# Mutating a nanobody against PqqD

A lone tyrosine is the only aromatic residue in a patch of helices, strands and loops on coenzyme PQQ synthesis protein D (PqqD) from Microbacterium. That patch is the site addressed here by a 125-residue nanobody. All structures and binding outcomes that follow come from computation, and none has been measured.

Target sequence: MGGDQSGPWRIADAVAWTTSGNEVVALELESPTSHPMTLQGTAAYVWEEIDANGPLSSAELITNVAAAYEVSEDAIRDDILALLDGLLAQHLIAH

Starting nanobody: QVQLVESGGGSVQAGGSLRLSCAASGRTFGLLEMAWFRQAPGKERENVAVISSSGSYTYYAESVKGRFTISRDNAKNTVYLQMNSLKPEDTAVYYCAAEKIGSMSSPGGGEFDYWGQGTQVTVSS

In silico complex, binder last:
């Protein structure tokens, strides 16, 4: 469990990615078992925030998403933390 | 979790119009990309239209462009499909679909995680 204090997050050094429509397709380049991952909607937004304005903590990302989508932080906190844990597990982000 | 319930289907003569509605449960509807899909008998399910969470980006299948309009009302947790100039080939079960927040998938995974049960649209000549 990362919690709001996890991070700050940056895109991992060995990641290639591209944007197509409202999606990001990202691939970690060093693991022999990696394969492309597609990020949609809010996941693409989080990725682009880290890319443009990183390093950013989990708390900062939650605040930024909540503001951008005009929802409370409580409504999205667990989902954003789960996304960040998943990105870390896939070696797509690092701290 | 998001639950999706479609309504507004029915039978209509060619050239007519129908408006489908999809009511969504959940406090985070405004964050979700939403879509309509359809499936005619014996065919694969196909994407018809997509709308971004804010409504600022839309996508339409070529077969419906200019005739169908997707819209959303985030205050009512509802997405709509306005179908004009209907043709017999539009006959299908129409499904509402939603992404999950923070959607990340591997190749071959679905883009939308939540689906309604569908509503039948029948267009007679």
């Amino acid at each position: 469990m990362g919690g709001d204090q996890s991070g700050p997050w940056r895109i991992a050094d060995a990641v290639a990615w591209t944007t197509s429509g409202n999606e990001v397709v990202a691939l970690e380049l060093e693991s022999p078992t990696s394969h492309p991952m597609t990020l949609q909607g809010t996941a693409a937004y989080v990725w682009e925030e880290i890319d443009a304005n990183g390093p950013l903590s989990s708390a900062e990302l939650i605040t930024n998403v909540a503001a951008a989508y005009e929802v409370s932080e409580d409504a999205i906190r667990d989902d954003i933390l789960a996304l960040l844990d998943g990105l870390l597990a896939q070696h797509l982000i690092a701290h | 979790q998001v639950q999706l319930v479609e309504s507004g289907g029915g039978s209509v003569q060619a050239g007519g119009s129908l408006r489908l509605s999809c009511a969504a449960s959940g406090r985070t509807f405004g964050l979700l990309e939403m879509a309509w899909f359809r499936q005619a008998p014996g065919k694969e399910r196909e994407n018809v239209a997509v709308i971004s969470s804010s409504g600022s980006y839309t996508y339409y299948a070529e077969s419906v462009k200019g005739r169908f309009t997707i819209s959303r009302d985030n205050a009512k947790n509802t997405v709509y499909l306005q179908m004009n100039s209907l043709k017999p080939e539009d006959t299908a079960v129409y499904y509402c679909a939603a992404e999950k927040i923070g959607s990340m998938s591997s190749p071959g995974g679905g883009e939308f995680d939540y689906w309604g049960q569908g509503t039948q649209v029948t267009v007679s000549s």

Residues are numbered sequentially along each chain, without an antibody numbering scheme. Initially, the nanobody's CDR1 and CDR2 loops meet the target around Tyr69, while CDR3 runs along the target strand from Met37 to Gln40. Each round mutates the best design so far, called the reference, and is compared with it.

## Round 1: G110I

Gly110 in CDR3 only grazes the target's Gln40. With isoleucine there, the modelled interaction gets stronger, and G110I enters the reference.

Ile110 lightly touches the target's Glu23 and Gln40. The binder's Leu31 loses its contact with Ile76, and its Glu111 leaves Gln40 and the similarly charged Glu23. Relief of that repulsion may contribute to the gain.

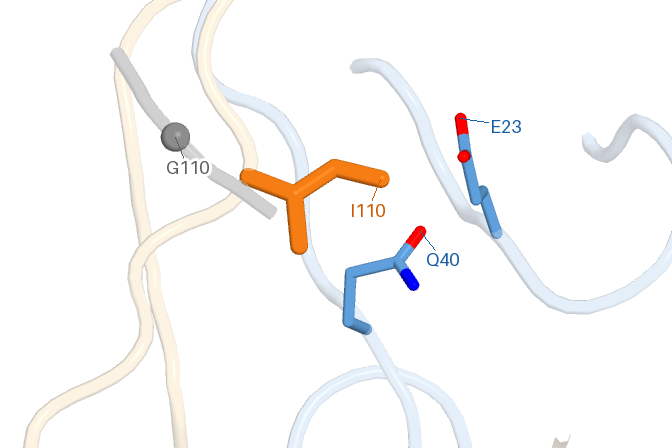
G110I beside Glu23 and Gln40, with the old side chain in gray, the new one in orange and target residues in blue. Dashes in these pictures mark polar contacts in a single prediction; the discussion ignores those that don't recur across predictions.

## Round 2: L31A

Leu31 in CDR1 rests against the target's Thr42, Tyr69 and Val71. Shortening it to alanine makes the modelled interaction much stronger, and the mutation is kept.

Of those partners, Ala31 retains only Tyr69, but the binder's Ile101 now reaches the target's Ile76 and Ile80. Leucine's bulk probably kept CDR3 from settling onto this hydrophobic surface.

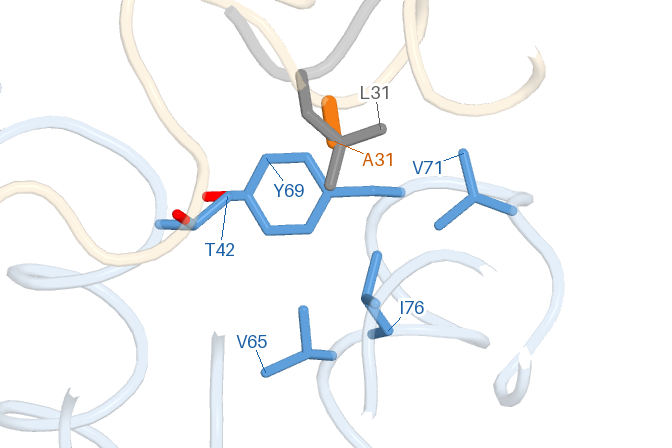
L31A with the target's Thr42, Tyr69, Val71 and Ile76.

## Round 3: I101F

Ile101 in CDR3 nestles among the target's Thr42, Ile76, Asp79 and Ile80. Phenylalanine leaves the modelled interaction far weaker, so isoleucine stays.

The variant has no reliable predicted placement. Both residues are hydrophobic, which suggests a problem of shape: a broad, rigid ring may not fit where a compact branched chain does.

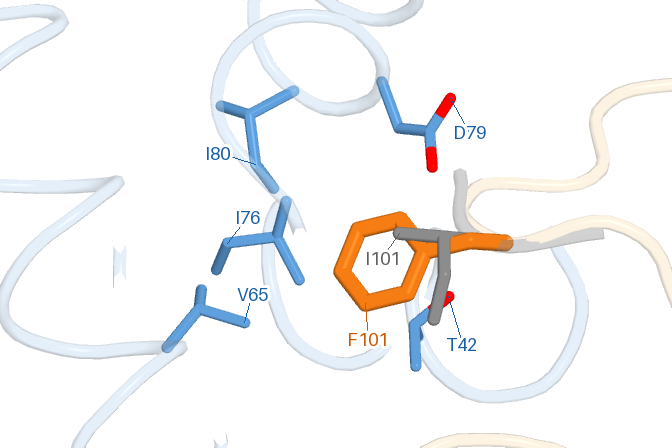
I101F among the target's Thr42, Ile76, Asp79 and Ile80.

## Round 4: E99D

Glu99 in CDR3 brushes the target's Gln40, Gly41 and Thr42. The modelled interaction strengthens with aspartate, which is carried forward.

Asp99 hydrogen-bonds to Gln40, and the binder's Glu33 gains contact with Gly41. The charge is unchanged, so the shorter side chain probably just positions its carboxylate better.

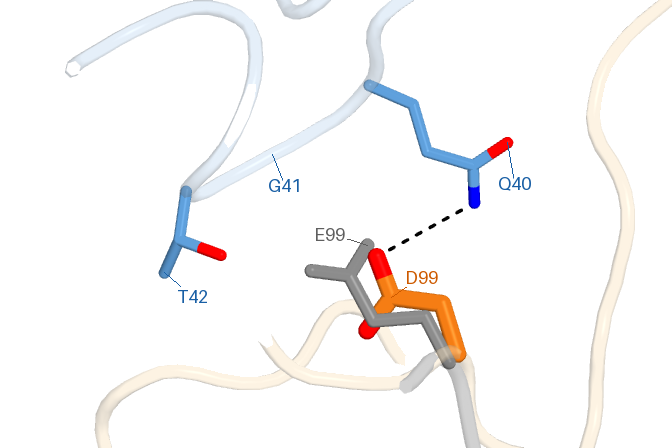
E99D next to the target's Gln40, Gly41 and Thr42.

## Round 5: D99T, G102T and E111L

In CDR3, Asp99 and the backbone of Glu111 hydrogen-bond to the target's Gln40, and the backbone of Gly102 to its Thr42. The triple mutant's modelled interaction is much weaker, and the reference stands.

No dependable complex emerges. Threonine might fail to replace the carboxylate at 99 or crowd the backbone at 102, but the three effects cannot be separated.

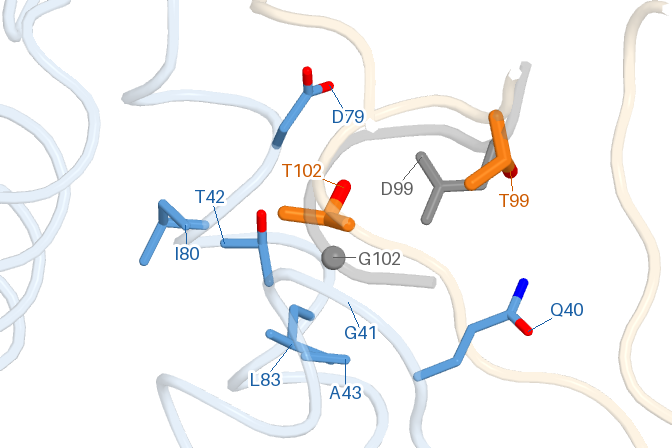
G102T and D99T near the target's Gln40, Gly41 and Thr42.

## Round 6: G102R, S103R and S105D

Alongside the bond from Gly102 to the target's Thr42, the binder's Ser103 and Ser105 pair backbone to backbone with Gln40 and Thr38. These mutations sharply weaken the modelled interaction and are discarded.

The binding arrangement becomes uncertain. Backbone pairing needs a close approach, which bulky or charged side chains could obstruct, though none can be blamed individually.

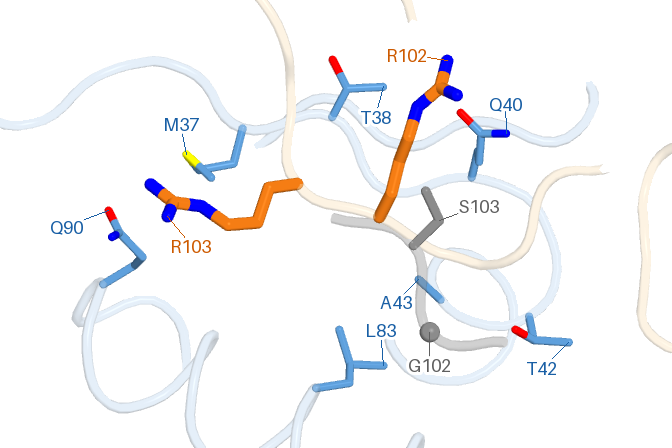
S103R and G102R, laid onto the reference pose, near the target's Gln40, Thr42 and Ala43.

## Round 7: M104E

Met104 in CDR3 lies against the target's Met37, Leu39, Gly86 and Leu87. With glutamate, the modelled interaction is far weaker, and methionine remains.

The model cannot place this variant with confidence. A carboxylate would probably give up its water here without finding a compensating partner on the nonpolar surface.

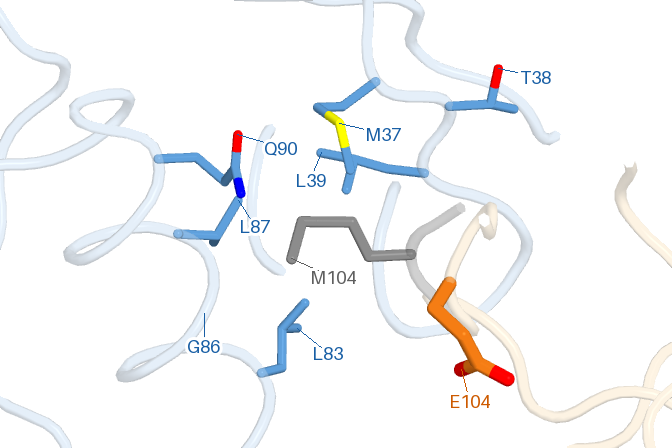
M104E, laid onto the reference pose, among the target's Met37, Leu39, Gly86 and Leu87.

## Round 8: S56G, D99E and P107G

Ser56 in CDR2 has no lasting target contact, while in CDR3 Asp99 bonds to the target's Gln40 and Pro107 leans on its Pro36. Together the mutations weaken the modelled interaction, so none is adopted.

Gly56 stays out of contact, and Gly107 gains backbone hydrogen bonds to Pro36 and Thr38. However, Glu99 loses the Gln40 bond, and the binder's Glu33 loses a hydrogen bond to the target's Asn22 and its contact with Gly41. Undoing round 4 plausibly accounts for some of the decline.

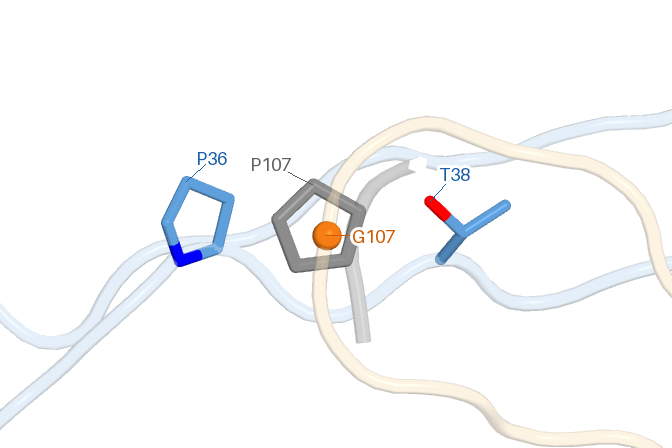
P107G beside the target's Pro36 and Thr38.

## Round 9: R27G, G30S and E111Y

In CDR1, Arg27 rests on the target's Ala75 and Gly30 skims its Tyr69; in CDR3, the Glu111 backbone bonds to its Gln40. A much weaker modelled interaction results, leaving the reference unchanged.

There is no trustworthy structure to inspect. Lost arginine packing or a poorly accommodated tyrosine could matter, but neither is tested alone.

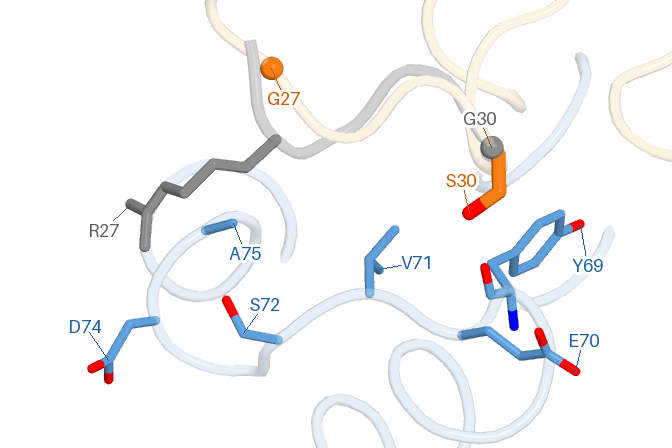
R27G and G30S, laid onto the reference pose, near the target's Tyr69, Ser72 and Ala75.

## Round 10: M104I

Isoleucine replaces the binder's Met104, which contacts the target's Met37, Leu39, Gly86 and Leu87. The modelled interaction gets far weaker, and the mutation is dropped.

No convincing placement is found. Taken with M104E, this suggests that the pocket needs both hydrophobicity and the reach of a flexible, unbranched chain.

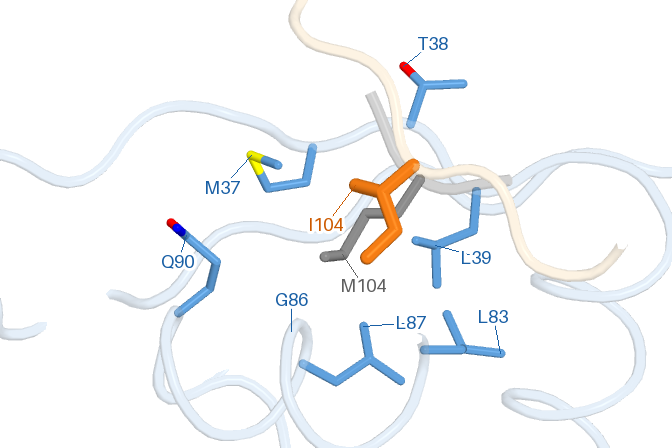
M104I among the target's Met37, Leu39, Gly86 and Leu87.

## Round 11: S103G

Ser103 in CDR3 both touches the target's Gln40 and pairs with its backbone. Removing the side chain greatly weakens the modelled interaction, so serine is retained.

The predicted complex becomes unreliable. Glycine could still make the backbone bond, so the likely costs are lost packing and a floppier loop.

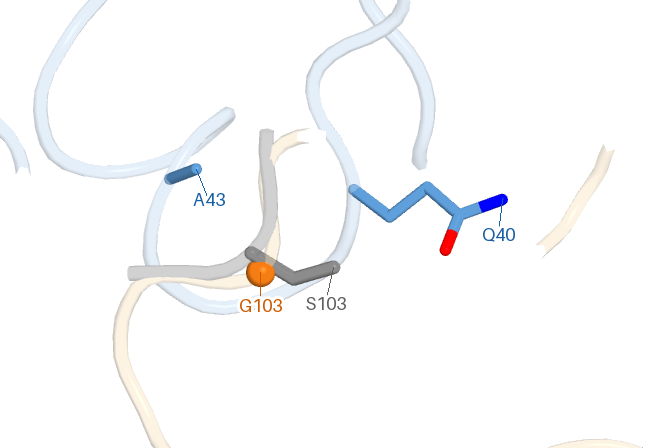
S103G with the target's Gln40 and Ala43.

## Round 12: S52Q

Ser52 in CDR2 makes marginal contact with the target's Asn22. Glutamine yields a much weaker modelled interaction and is not kept.

Gln52 has no persistent target contact. Losing so faint a touch does not explain so large a decline.

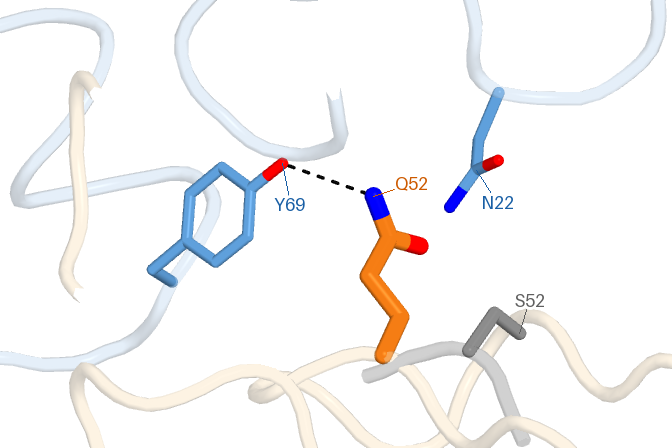
S52Q near the target's Asn22 and Tyr69.

## Round 13: G30S, Y57S and P107S

The binder's Gly30 and Tyr57 graze the target's Tyr69 and Asn22 respectively, and its Pro107 sits against Pro36. With serine at all three positions, the modelled interaction gets stronger, and this variant becomes the reference.

Ser30 hydrogen-bonds to the Tyr69 backbone, Ser57 still skims Asn22, and Ser107 has no stable contact. The new bond is a plausible contributor, but G30S is not isolated here and also appears in the much weaker variant of round 9.

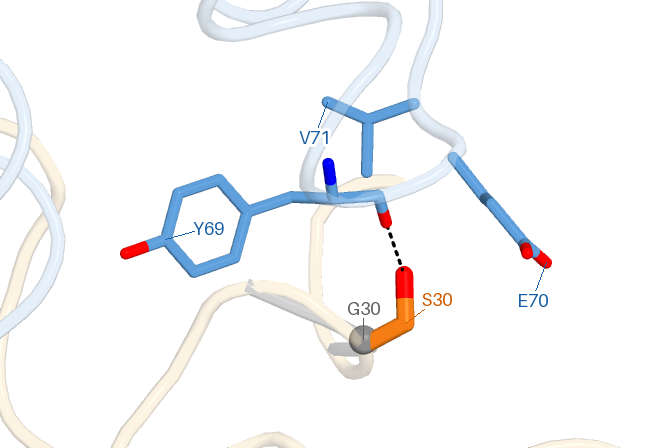
G30S beside the target's Tyr69, Glu70 and Val71.

## Round 14: I110L

Ile110 in CDR3 now lies firmly against the target's Glu23 and Gln40. Leucine leaves the modelled interaction about the same, and the reference keeps isoleucine.

Leu110 touches the same residues, suggesting that this position accepts either branching pattern.

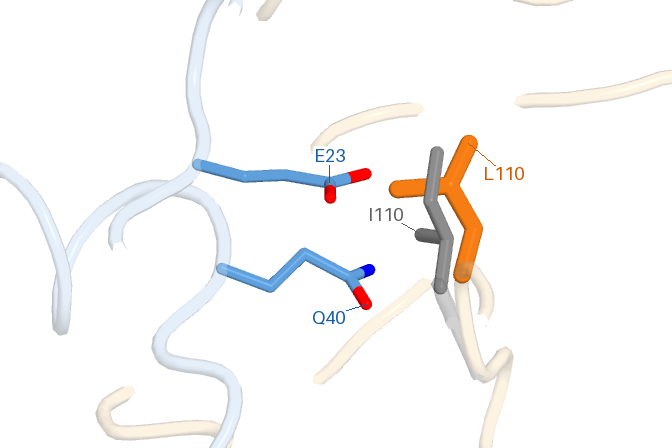
I110L against the target's Glu23 and Gln40.

## Round 15: G108T

Gly108 in CDR3 just reaches the target's Thr38. The modelled interaction is essentially unchanged by threonine, so glycine stays.

Thr108 touches Thr38 just as lightly, and the binder's Ser106 loses contact with the target's Met37. A small side chain apparently fits without net benefit.

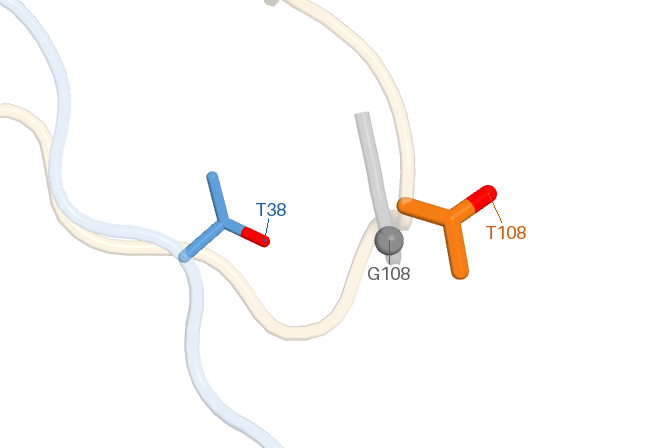
G108T next to the target's Thr38.

## Round 16: G108L

The binder's Gly108, at the edge of the target's Thr38, now becomes leucine. The modelled interaction weakens greatly, and the reference holds.

The variant cannot be placed reliably. Since threonine is tolerated, leucine's greater size or hydrophobicity may disturb the loop.

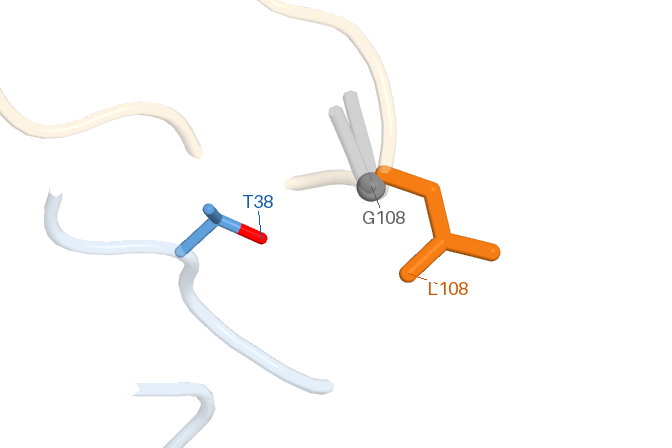
G108L next to the target's Thr38.

## The resulting design

The best design is that of round 13, carrying G30S, L31A, Y57S, E99D, P107S and G110I. Its interface is confidently predicted, and its modelled interaction is far stronger than that of the starting nanobody.

Final nanobody: QVQLVESGGGSVQAGGSLRLSCAASGRTFSALEMAWFRQAPGKERENVAVISSSGSSTYYAESVKGRFTISRDNAKNTVYLQMNSLKPEDTAVYYCAADKIGSMSSSGGIEFDYWGQGTQVTVSS

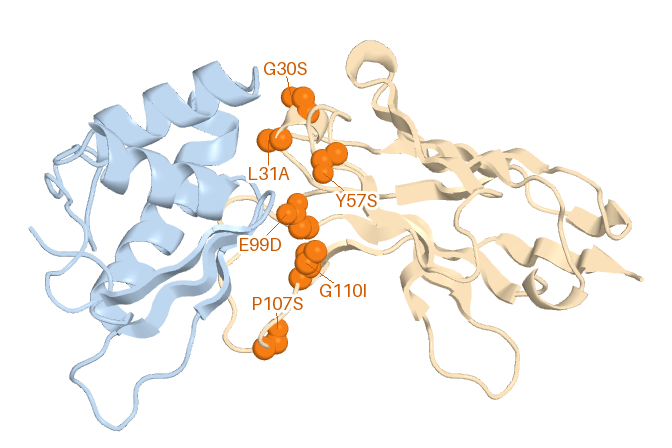
The final complex, with the target in pale blue, the binder in pale orange and side chains that differ from the start as orange spheres.

## What PqqD asks of a binder

The predictions favor a CDR3 whose backbone hydrogen-bonds to the target's Thr38, Gln40 and Thr42, using small residues: Gly102, Ser103 and Ser105. Two hydrophobic side chains anchor this stretch. Branched Ile101 meets the target's Ile76 and Ile80, and flexible Met104 fits among its Met37, Leu39, Gly86 and Leu87. Around the target's Gln40, the favored binder residues are a short aspartate at 99 and isoleucine or leucine at 110.

Near the target's Tyr69, the predictions prefer a small alanine at binder position 31. The best design also has Ser30 bonding to the Tyr69 backbone, and Arg27 bonding to the target's Ser72 and resting on Ala75, although neither is tested alone.

The modelled results argue against phenylalanine at binder position 101, glutamate or isoleucine at 104, glycine at 103, glutamine at 52 and leucine at 108, and against loading the backbone-paired stretch with several charged side chains at once.